Interviewer: The target is a YhcH/YjgK/YiaL family protein from Eubacteriales. The site combines exposed strands, partly hydrophobic, with nearby acidic and basic side chains. How does a 72-residue minibinder cover the greasy part while accommodating those charges?

The target sequence is: MILDTLNQAEKYFDLSPRIKMGLEYLQKTDFSQVKDGTYELDGRDVFVAVMSYNSKEKGRFEAHEQYIDIQYIIEGNGEIMGYAPVTELGEMTEAKTEKDIYFYDQAAEGIKLTVKKGMFAIFMPQDGHKPGCMLTVPEPIRKAVVKVRVK

The starting binder is: GYSKANIERALDRLEERAKKLGLEEQFRKFREGFRENIEKAKSARYLAYDIAALAEYAFSGYFDDDILPEFQ

Computed backbone of the complex, before any changes:
């Protein structure tokens, strides 16, 4: 997994052309001019979900098999994203294969990442993550999630 | 199956549910964000996946845990 600020994104361009495309989109986009929704950067190989929600006390550990997540905090005070390698999450408790999401509801807490406005996290298929958790109280978050097909 | 018509009907039902929960304005804003996606979508299946996933996230705790079946 990677955690960094968007002004450092160029350090990760060599990971793949699709990761570069996603990170460049985040750097170049004025999100005050973008509505929540989904946007295809390269069909279903690279697309972006822009969403707004309230952070919550408890989330669910999840992983993806077909896509890498680049999760970027556009607005808000930030959130906690739990992290652990998928091999440390224990038993998979739910699979929504059509949506490329797998849940691990019995997992221990793992490492707590504080992801603030202007920061991004990259979660590969081996990276279990529990996003959307509150810092101290539930509060509004605006997030972009770039989905990058692994192939 | 998935179609734009079925997606619109599902969104109508979810909007009525949101209204009863006091979340009508939040849901209408969410739905308006997808208007262009719905018009331009080449795959009703992927459109339904994207809308359902974002709605489950945005309205977690207020809707069912899995709303994708409602889009068929």
């Amino acid at each position: 997994m990677i955690l960094d600020t968007l002004n450092q994104a160029e350090k990760y361009f060599d990971l793949s052309p699709r990761i570069k495309m996603g990170l460049e989109y985040l750097q170049k986009t004025d999100f005050s001019q973008v509505k929540d929704g989904t946007y295809e950067l390269d069909g279903r190989d690279v697309f972006v979900a822009v969403m707004s929600y309230n952070s919550k006390e408890k989330g669910r550990f999840e992983a993806h098999e077909q896509y890498i997540d680049i999760q970027y905090i556009i607005e808000g005070n930030g959130e906690i994203m739990g992290y652990a390698p998928v091999t440390e999450l224990g038993e998979m408790t739910e699979a929504k294969t059509e949506k490329d999401i797998y849940f691990y509801d019995q997992a221990a807490e793992g490492i707590k990442l504080t992801v603030k406005k202007g920061m991004f996290a990259i979660f590969m298929p081996q990276d279990g993550h529990k996003p959307g958790c509150m810092l101290t109280v539930p509060e509004p978050i605006r997030k972009a999630v770039v989905k990058v097909r692994v192939k | 199956g998935y179609s734009k018509a079925n997606i619109e009907r599902a969104l109508d039902r979810l909007e009525e549910r949101a209204k009863k929960l006091g979340l009508e304005e939040q849901f209408r804003k969410f739905r308006e964000g997808f208007r262009e996606n719905i018009e331009k979508a080449k795959s009703a299946r992927y459109l339904a996946y994207d809308i359902a996933a974002l709605a489950e996230y945005a309205f977690s705790g207020y809707f069912d845990d899995d709303i994708l079946p409602e889009f068929q």

Designer: It begins mainly with its third helix. Binder Leu54 and Tyr57 lie against target Met51, while binder Asp50 pairs with target Arg44, and binder Glu56 and Asp66 with target Lys99. All structures here are computed, and each gain or loss in binding is a model's estimate, with nothing measured. Each variant is compared with the baseline, the best design up to that point.

Interviewer: What does L54F do?

Designer: It brings a large predicted loss. Binder Leu54, in the third helix, rests on target Ala49 and Met51, and with phenylalanine the model cannot place the binder reliably. A rigid, wholly nonpolar ring may fit this patch poorly, though there are no dependable new contacts to confirm that.

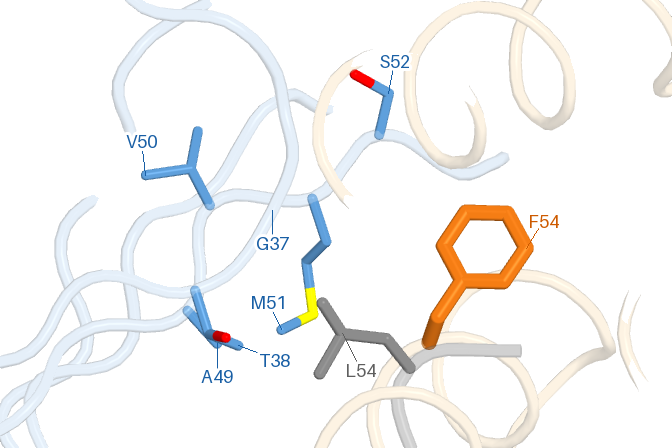
L54F near target Ala49 and Met51, with the old side chain in gray, the new one in orange and target residues in blue. In every panel, a dashed line is a polar contact in that particular model; the discussion ignores those that don't recur across predictions.

Interviewer: And D66L, in the loop after that helix?

Designer: A predicted loss. Binder Asp66 forms a salt bridge with target Lys99, whereas leucine finds no lasting partner. Binder Tyr49 gains a hydrogen bond to target Glu98, but binder Glu56 and Leu68 both let go of Lys99. The acid probably helps hold this whole region around the lysine.

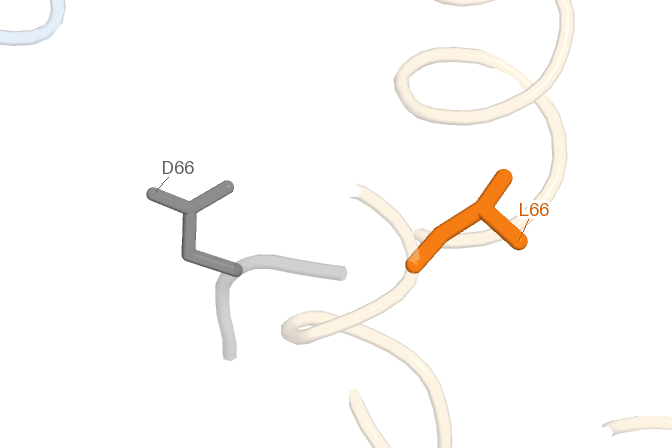
D66L, with the old binder laid onto the new pose and no target residue near enough to draw.

Interviewer: What happens when D50R reverses a charge in the third helix?

Designer: The predicted loss is large. Binder Asp50 sits against target Thr38 and pairs with target Arg44; the arginine variant has no trustworthy placement. Facing one positive group with another is the likely trouble.

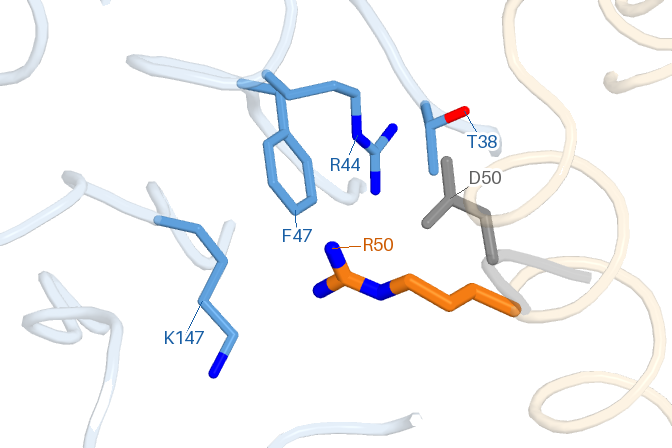
D50R laid onto the earlier design's pose, near target Thr38, Arg44 and Phe47.

Interviewer: How about E32D and Y49D together?

Designer: Together they give a large predicted loss. In the baseline, binder Glu32 in the second helix bridges to target Lys35, and binder Tyr49 in the third leans on target Glu98. The variant's docking is too uncertain to read. Shortening one acid and placing another beside Glu98 could both hurt, and this variant cannot separate them.

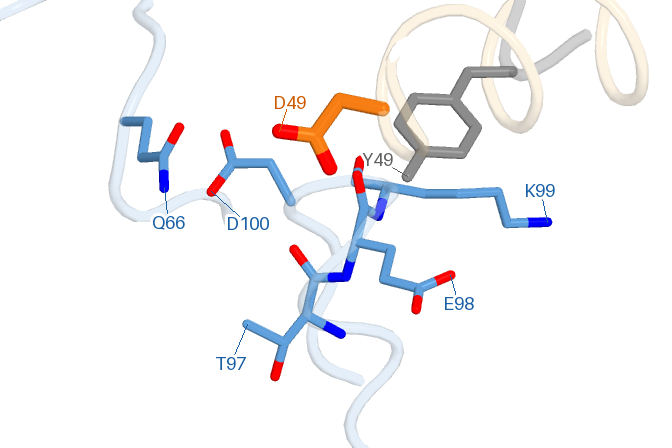
Y49D laid onto the earlier design's pose, near target Glu98, Lys99 and Asp100.

Interviewer: What about Y49E alone?

Designer: Predicted binding is essentially unchanged. Glutamate only grazes target Glu98, where tyrosine lies against it, and binder Tyr57 loses its hydrogen bond to target Lys143. The contacts don't explain why this costs so little. The starting binder stays as the baseline.

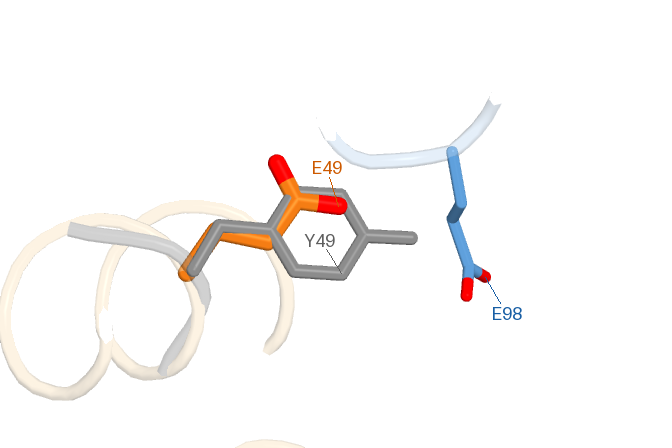
Y49E beside target Glu98.

Interviewer: And A5E combined with Y49L?

Designer: That is a predicted gain, and both mutations enter the baseline. Binder position 5, in the first helix, stays off the target with either residue. Leu49 lies against both target Glu98 and Lys99, plausibly using the hydrocarbon stems of those charged side chains. Binder Tyr2 also settles against Glu98, and binder Arg45 forms a salt bridge with it. This comparison alone cannot divide the credit.

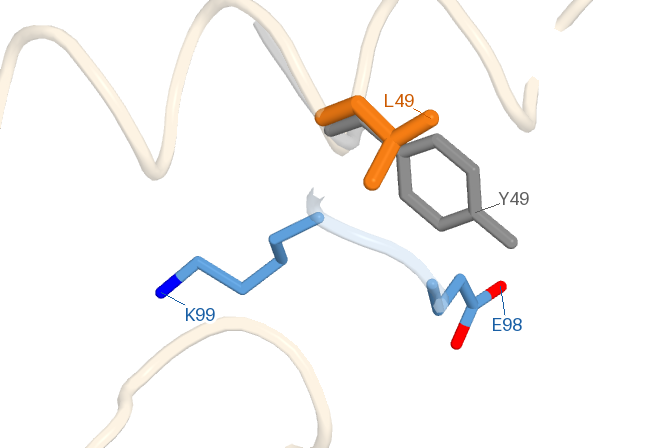
Y49L beside target Glu98 and Lys99.

Interviewer: What comes of S43D, in the loop before the third helix?

Designer: The model predicts a loss. Neither serine nor aspartate keeps hold of the target, so the effect seems indirect. Binder Tyr2 leaves target Glu98 and binder Leu49 leaves target Lys99. New contacts, from binder Glu56 to target Lys96 and binder Tyr57 to target Pro131, apparently do not compensate.

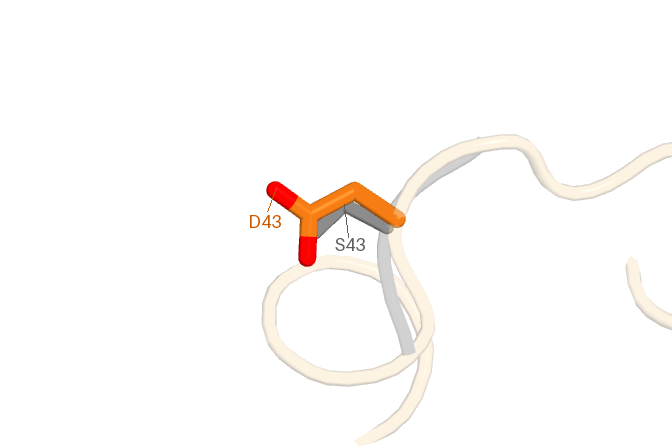
S43D, with no target residue near enough to draw.

Interviewer: Take Y57E with A58F, neighbors in the third helix.

Designer: A large predicted loss follows. Binder Tyr57 covers target Met51 and Tyr53, while binder Ala58 hardly reaches the surface. In the variant the binder shifts, and Phe58 takes over Met51 and Tyr53, also meeting target Lys143 and making a backbone hydrogen bond to target Lys56. But binder Glu57 ends up near target Glu62 and Asp69. Repulsion may outweigh the new packing, although neither mutation is isolated.

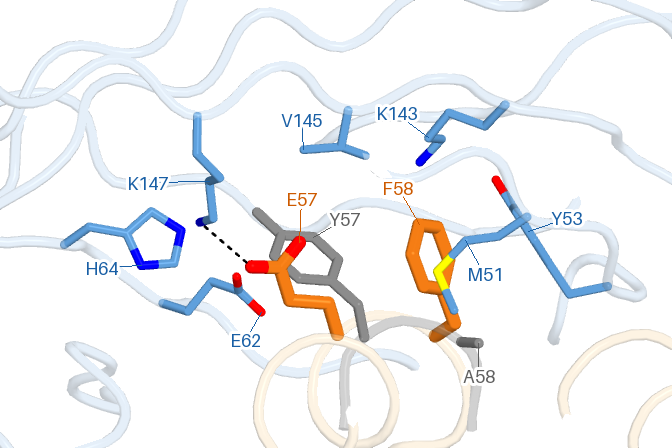
Y57E and A58F, with the old binder laid onto the new pose, near target Met51, Tyr53, Glu62 and Lys143.

Interviewer: How does F34V fare in the second helix?

Designer: It registers as a predicted loss. Binder Phe34 lies over target Gly37, where the absence of a side chain leaves backbone available to a flat ring. Valine merely brushes target Asp36. Binder Asn37 moves against target Gly37 and Thr38, but binder Tyr2 and Leu49 lose target Glu98. Valine is probably too short to cover the strand.

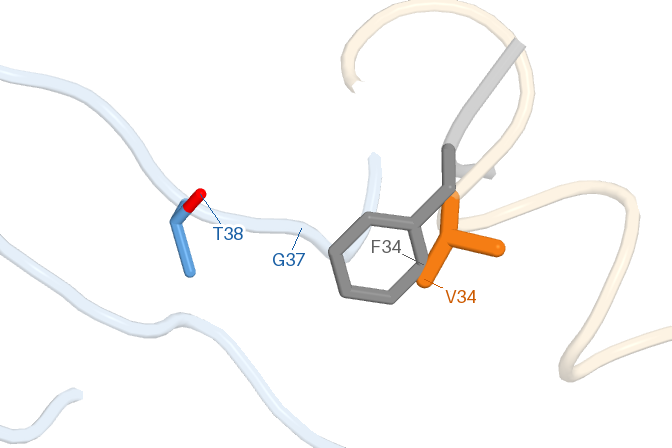
F34V beside target Gly37 and Thr38.

Interviewer: What if L49Y restores the tyrosine?

Designer: The result is a predicted loss. Tyrosine touches target Glu98 and hydrogen-bonds to it, but lacks leucine's contact with target Lys99, and binder Tyr2 and Arg45 disengage from Glu98. Since binder Glu5 is still present, this shows that leucine contributes to the earlier predicted gain.

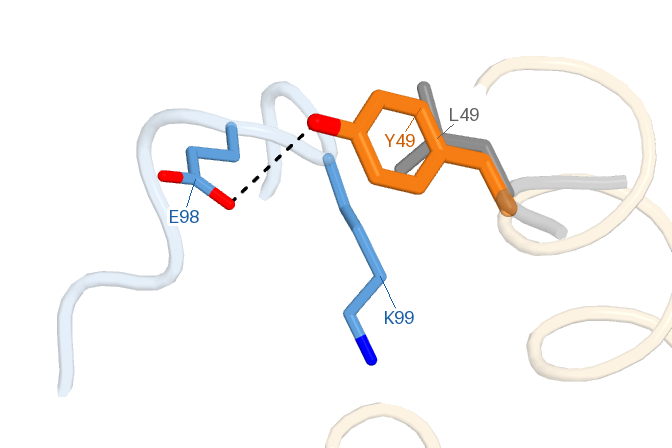
L49Y beside target Glu98 and Lys99.

Interviewer: What does L54Y do?

Designer: It yields a predicted gain and joins the baseline. Binder Leu54 here contacts target Gly37, Thr38, Ala49 and Met51. Tyrosine keeps Met51, lies against target Asp36, and hydrogen-bonds to Asp36 and the backbone of target Ser52, although binder Asp50 loses a hydrogen bond to Thr38. Phenylalanine's poor showing suggests that the hydroxyl makes the difference, with the caution that the two rings appear on different baselines.

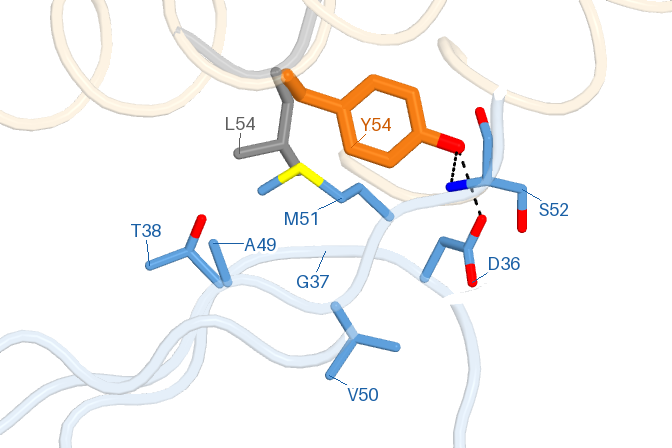
L54Y among target Asp36, Met51 and Ser52.

Interviewer: And R45E, early in the third helix?

Designer: There the prediction is a large loss. Binder Arg45 pairs with target Glu98, while glutamate has no stable contact, and binder Tyr2 and Leu49 also come away from Glu98. Binder Tyr57 picks up target Gln71 and Pro131, yet replacing attraction with likely repulsion seems to dominate.

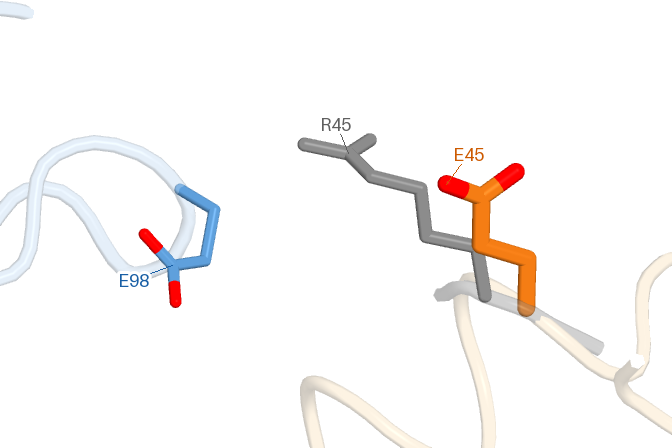
R45E near target Glu98.

Interviewer: What does E32D do by itself?

Designer: It produces a predicted loss. On this baseline, binder Glu32 only skims target Lys35, and aspartate does the same. The contacts offer no explanation. Aspartate's weaker tendency to form helices is one possibility.

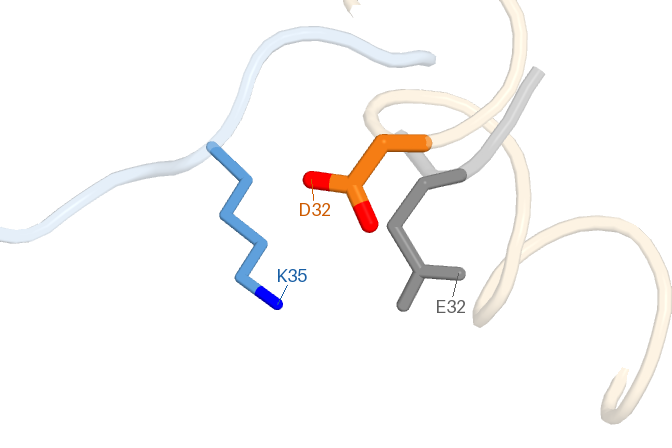
E32D near target Lys35.

Interviewer: How does L49E compare with the baseline?

Designer: It shows a large predicted loss. Leucine's packing against target Glu98 and Lys99 gives way to a glancing contact with Glu98, which binder Tyr2 and Leu68 also lose. Glutamate is about equal to tyrosine in the starting binder, so I infer that much of the cost comes from giving up leucine's fit, beyond any charge repulsion.

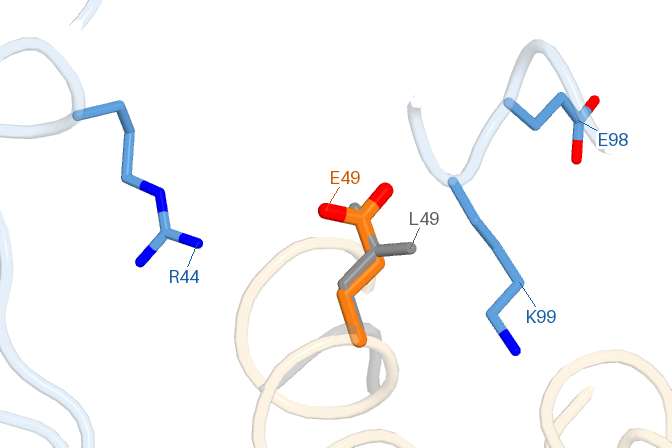
L49E near target Arg44, Glu98 and Lys99.

Interviewer: What about D65N, in the loop after the third helix?

Designer: Predicted binding holds about level, and the mutation is not kept. Binder Asp65 has only a marginal contact with target Lys96, and asparagine has none that persists. This charge appears dispensable, in contrast to what the leucine variant suggests for neighboring Asp66.

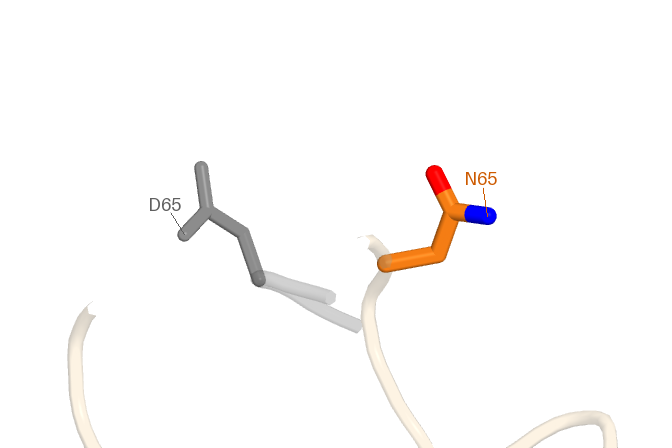
D65N, with the old binder laid onto the new pose and no target residue near enough to draw.

Interviewer: And L49F?

Designer: That comes out as a predicted loss. Phenylalanine retains target Glu98 but misses target Lys99, and binder Tyr2 and Leu68 no longer rest against Glu98. Taken with the tyrosine and glutamate variants, this suggests that leucine's branched shape matters as well as its hydrophobicity.

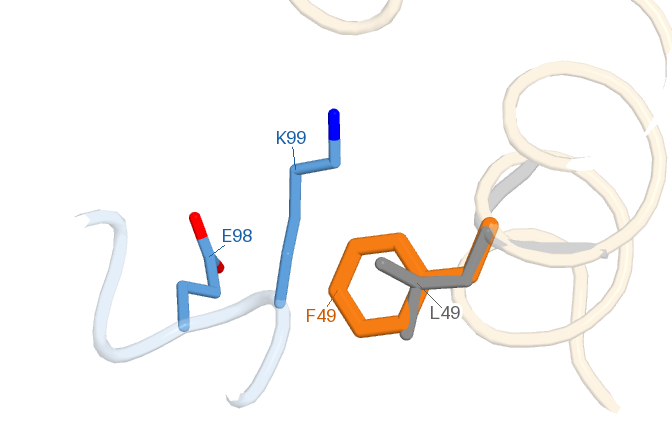
L49F beside target Glu98 and Lys99.

Interviewer: What happens with Y54T?

Designer: The model predicts a gain, so threonine is carried forward. It keeps target Met51 while surrendering tyrosine's hydrogen bonds to target Asp36 and Ser52. Elsewhere, binder Phe34 meets target Thr38, binder Asn37 hydrogen-bonds to that threonine, and binder Ala53 reaches target Lys99, while binder Tyr2 and Arg45 release target Glu98. Perhaps tyrosine's hydrogen bonds pay for its bulk, which phenylalanine cannot do, while a small residue lets the helices seat better without them.

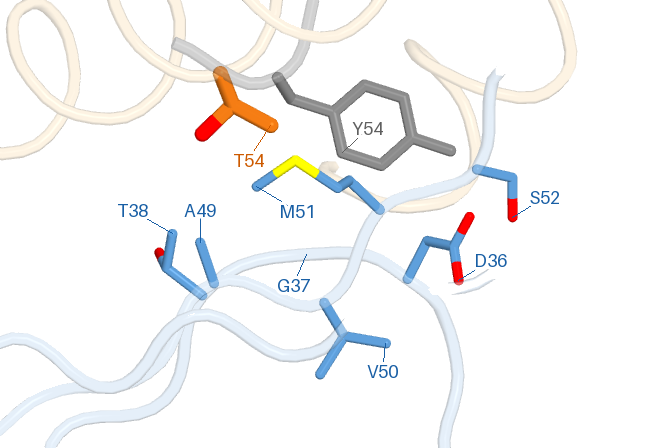
Y54T near target Asp36, Met51 and Ser52.

Interviewer: How does F34I fare?

Designer: It leads to a predicted loss. Binder Phe34 now covers target Gly37 and Thr38, and isoleucine holds neither. Binder Tyr2 and Arg45 regain target Glu98, but the hydrogen bond from binder Asn37 to Thr38 goes, as does binder Ala53's contact with target Lys99. As with valine, a branched aliphatic side chain seems unable to replace the ring's reach and flat face.

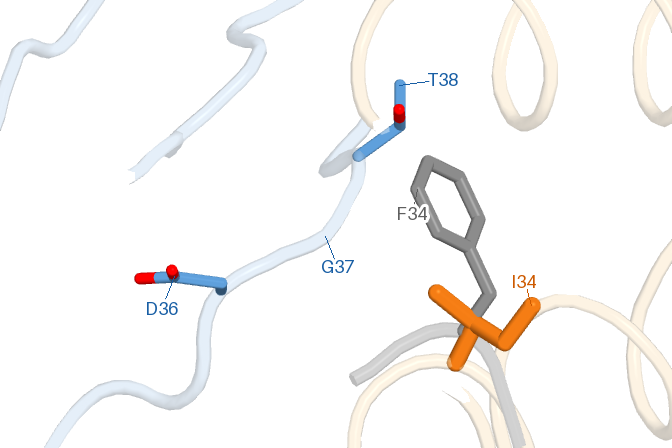
F34I near target Asp36, Gly37 and Thr38.

Interviewer: And G61S, in the loop after the third helix?

Designer: Serine there means a predicted loss. Binder Gly61 stays clear of the target, and serine just brushes target Lys56. Binder Arg45 recovers its salt bridge to target Glu98, but binder Glu56 loses its packing against target Lys96, and binder Asp64 its backbone hydrogen bond to the same lysine. Glycine may allow a loop shape that serine strains.

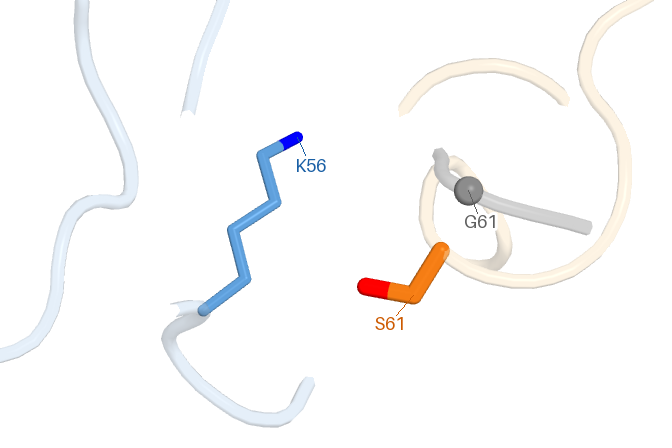
G61S near target Lys56.

Interviewer: Which design is best overall?

Designer: The one carrying A5E, Y49L and L54T relative to the start, with threonine arriving by way of tyrosine. It shows a large predicted gain over the starting binder, and the model is confident in its interface, though real binding remains unknown.

Its sequence is: GYSKENIERALDRLEERAKKLGLEEQFRKFREGFRENIEKAKSARYLALDIAATAEYAFSGYFDDDILPEFQ

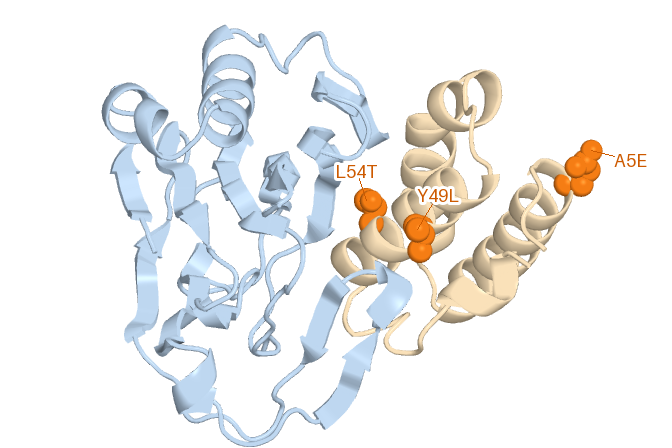
The final complex, with the target in pale blue, the binder in pale orange and side chains that differ from the start as orange spheres.

Interviewer: So what does this target want from a binder?

Designer: Along the strands, the predictions favor an aromatic ring at binder position 34 over target Gly37 and Thr38, with binder Asn37 hydrogen-bonding to Thr38. Against target Met51, they favor a small threonine at binder position 54, ahead of tyrosine. Beside it, binder Tyr57 covers target Met51, Tyr53 and Pro131 and hydrogen-bonds to target Gln71 and Lys143, though it is never varied alone.

Among the charges, they favor binder Asp50 facing target Arg44, Glu56 facing target Lys96 and Lys99, and Asp66 facing Lys99, with the loop's Gly61 retained. Against target Glu98, binder position 49 does best as leucine.

In the binder, the predictions argue against reversing the charge at 45 or 50, removing it at 66, rings or acids in place of Leu49, phenylalanine at 54, and valine or isoleucine at 34. They also disfavor aspartate at 32 and 43, for less clear reasons. Overall, they favor matched charges and side chains that fit without displacing their neighbors' contacts.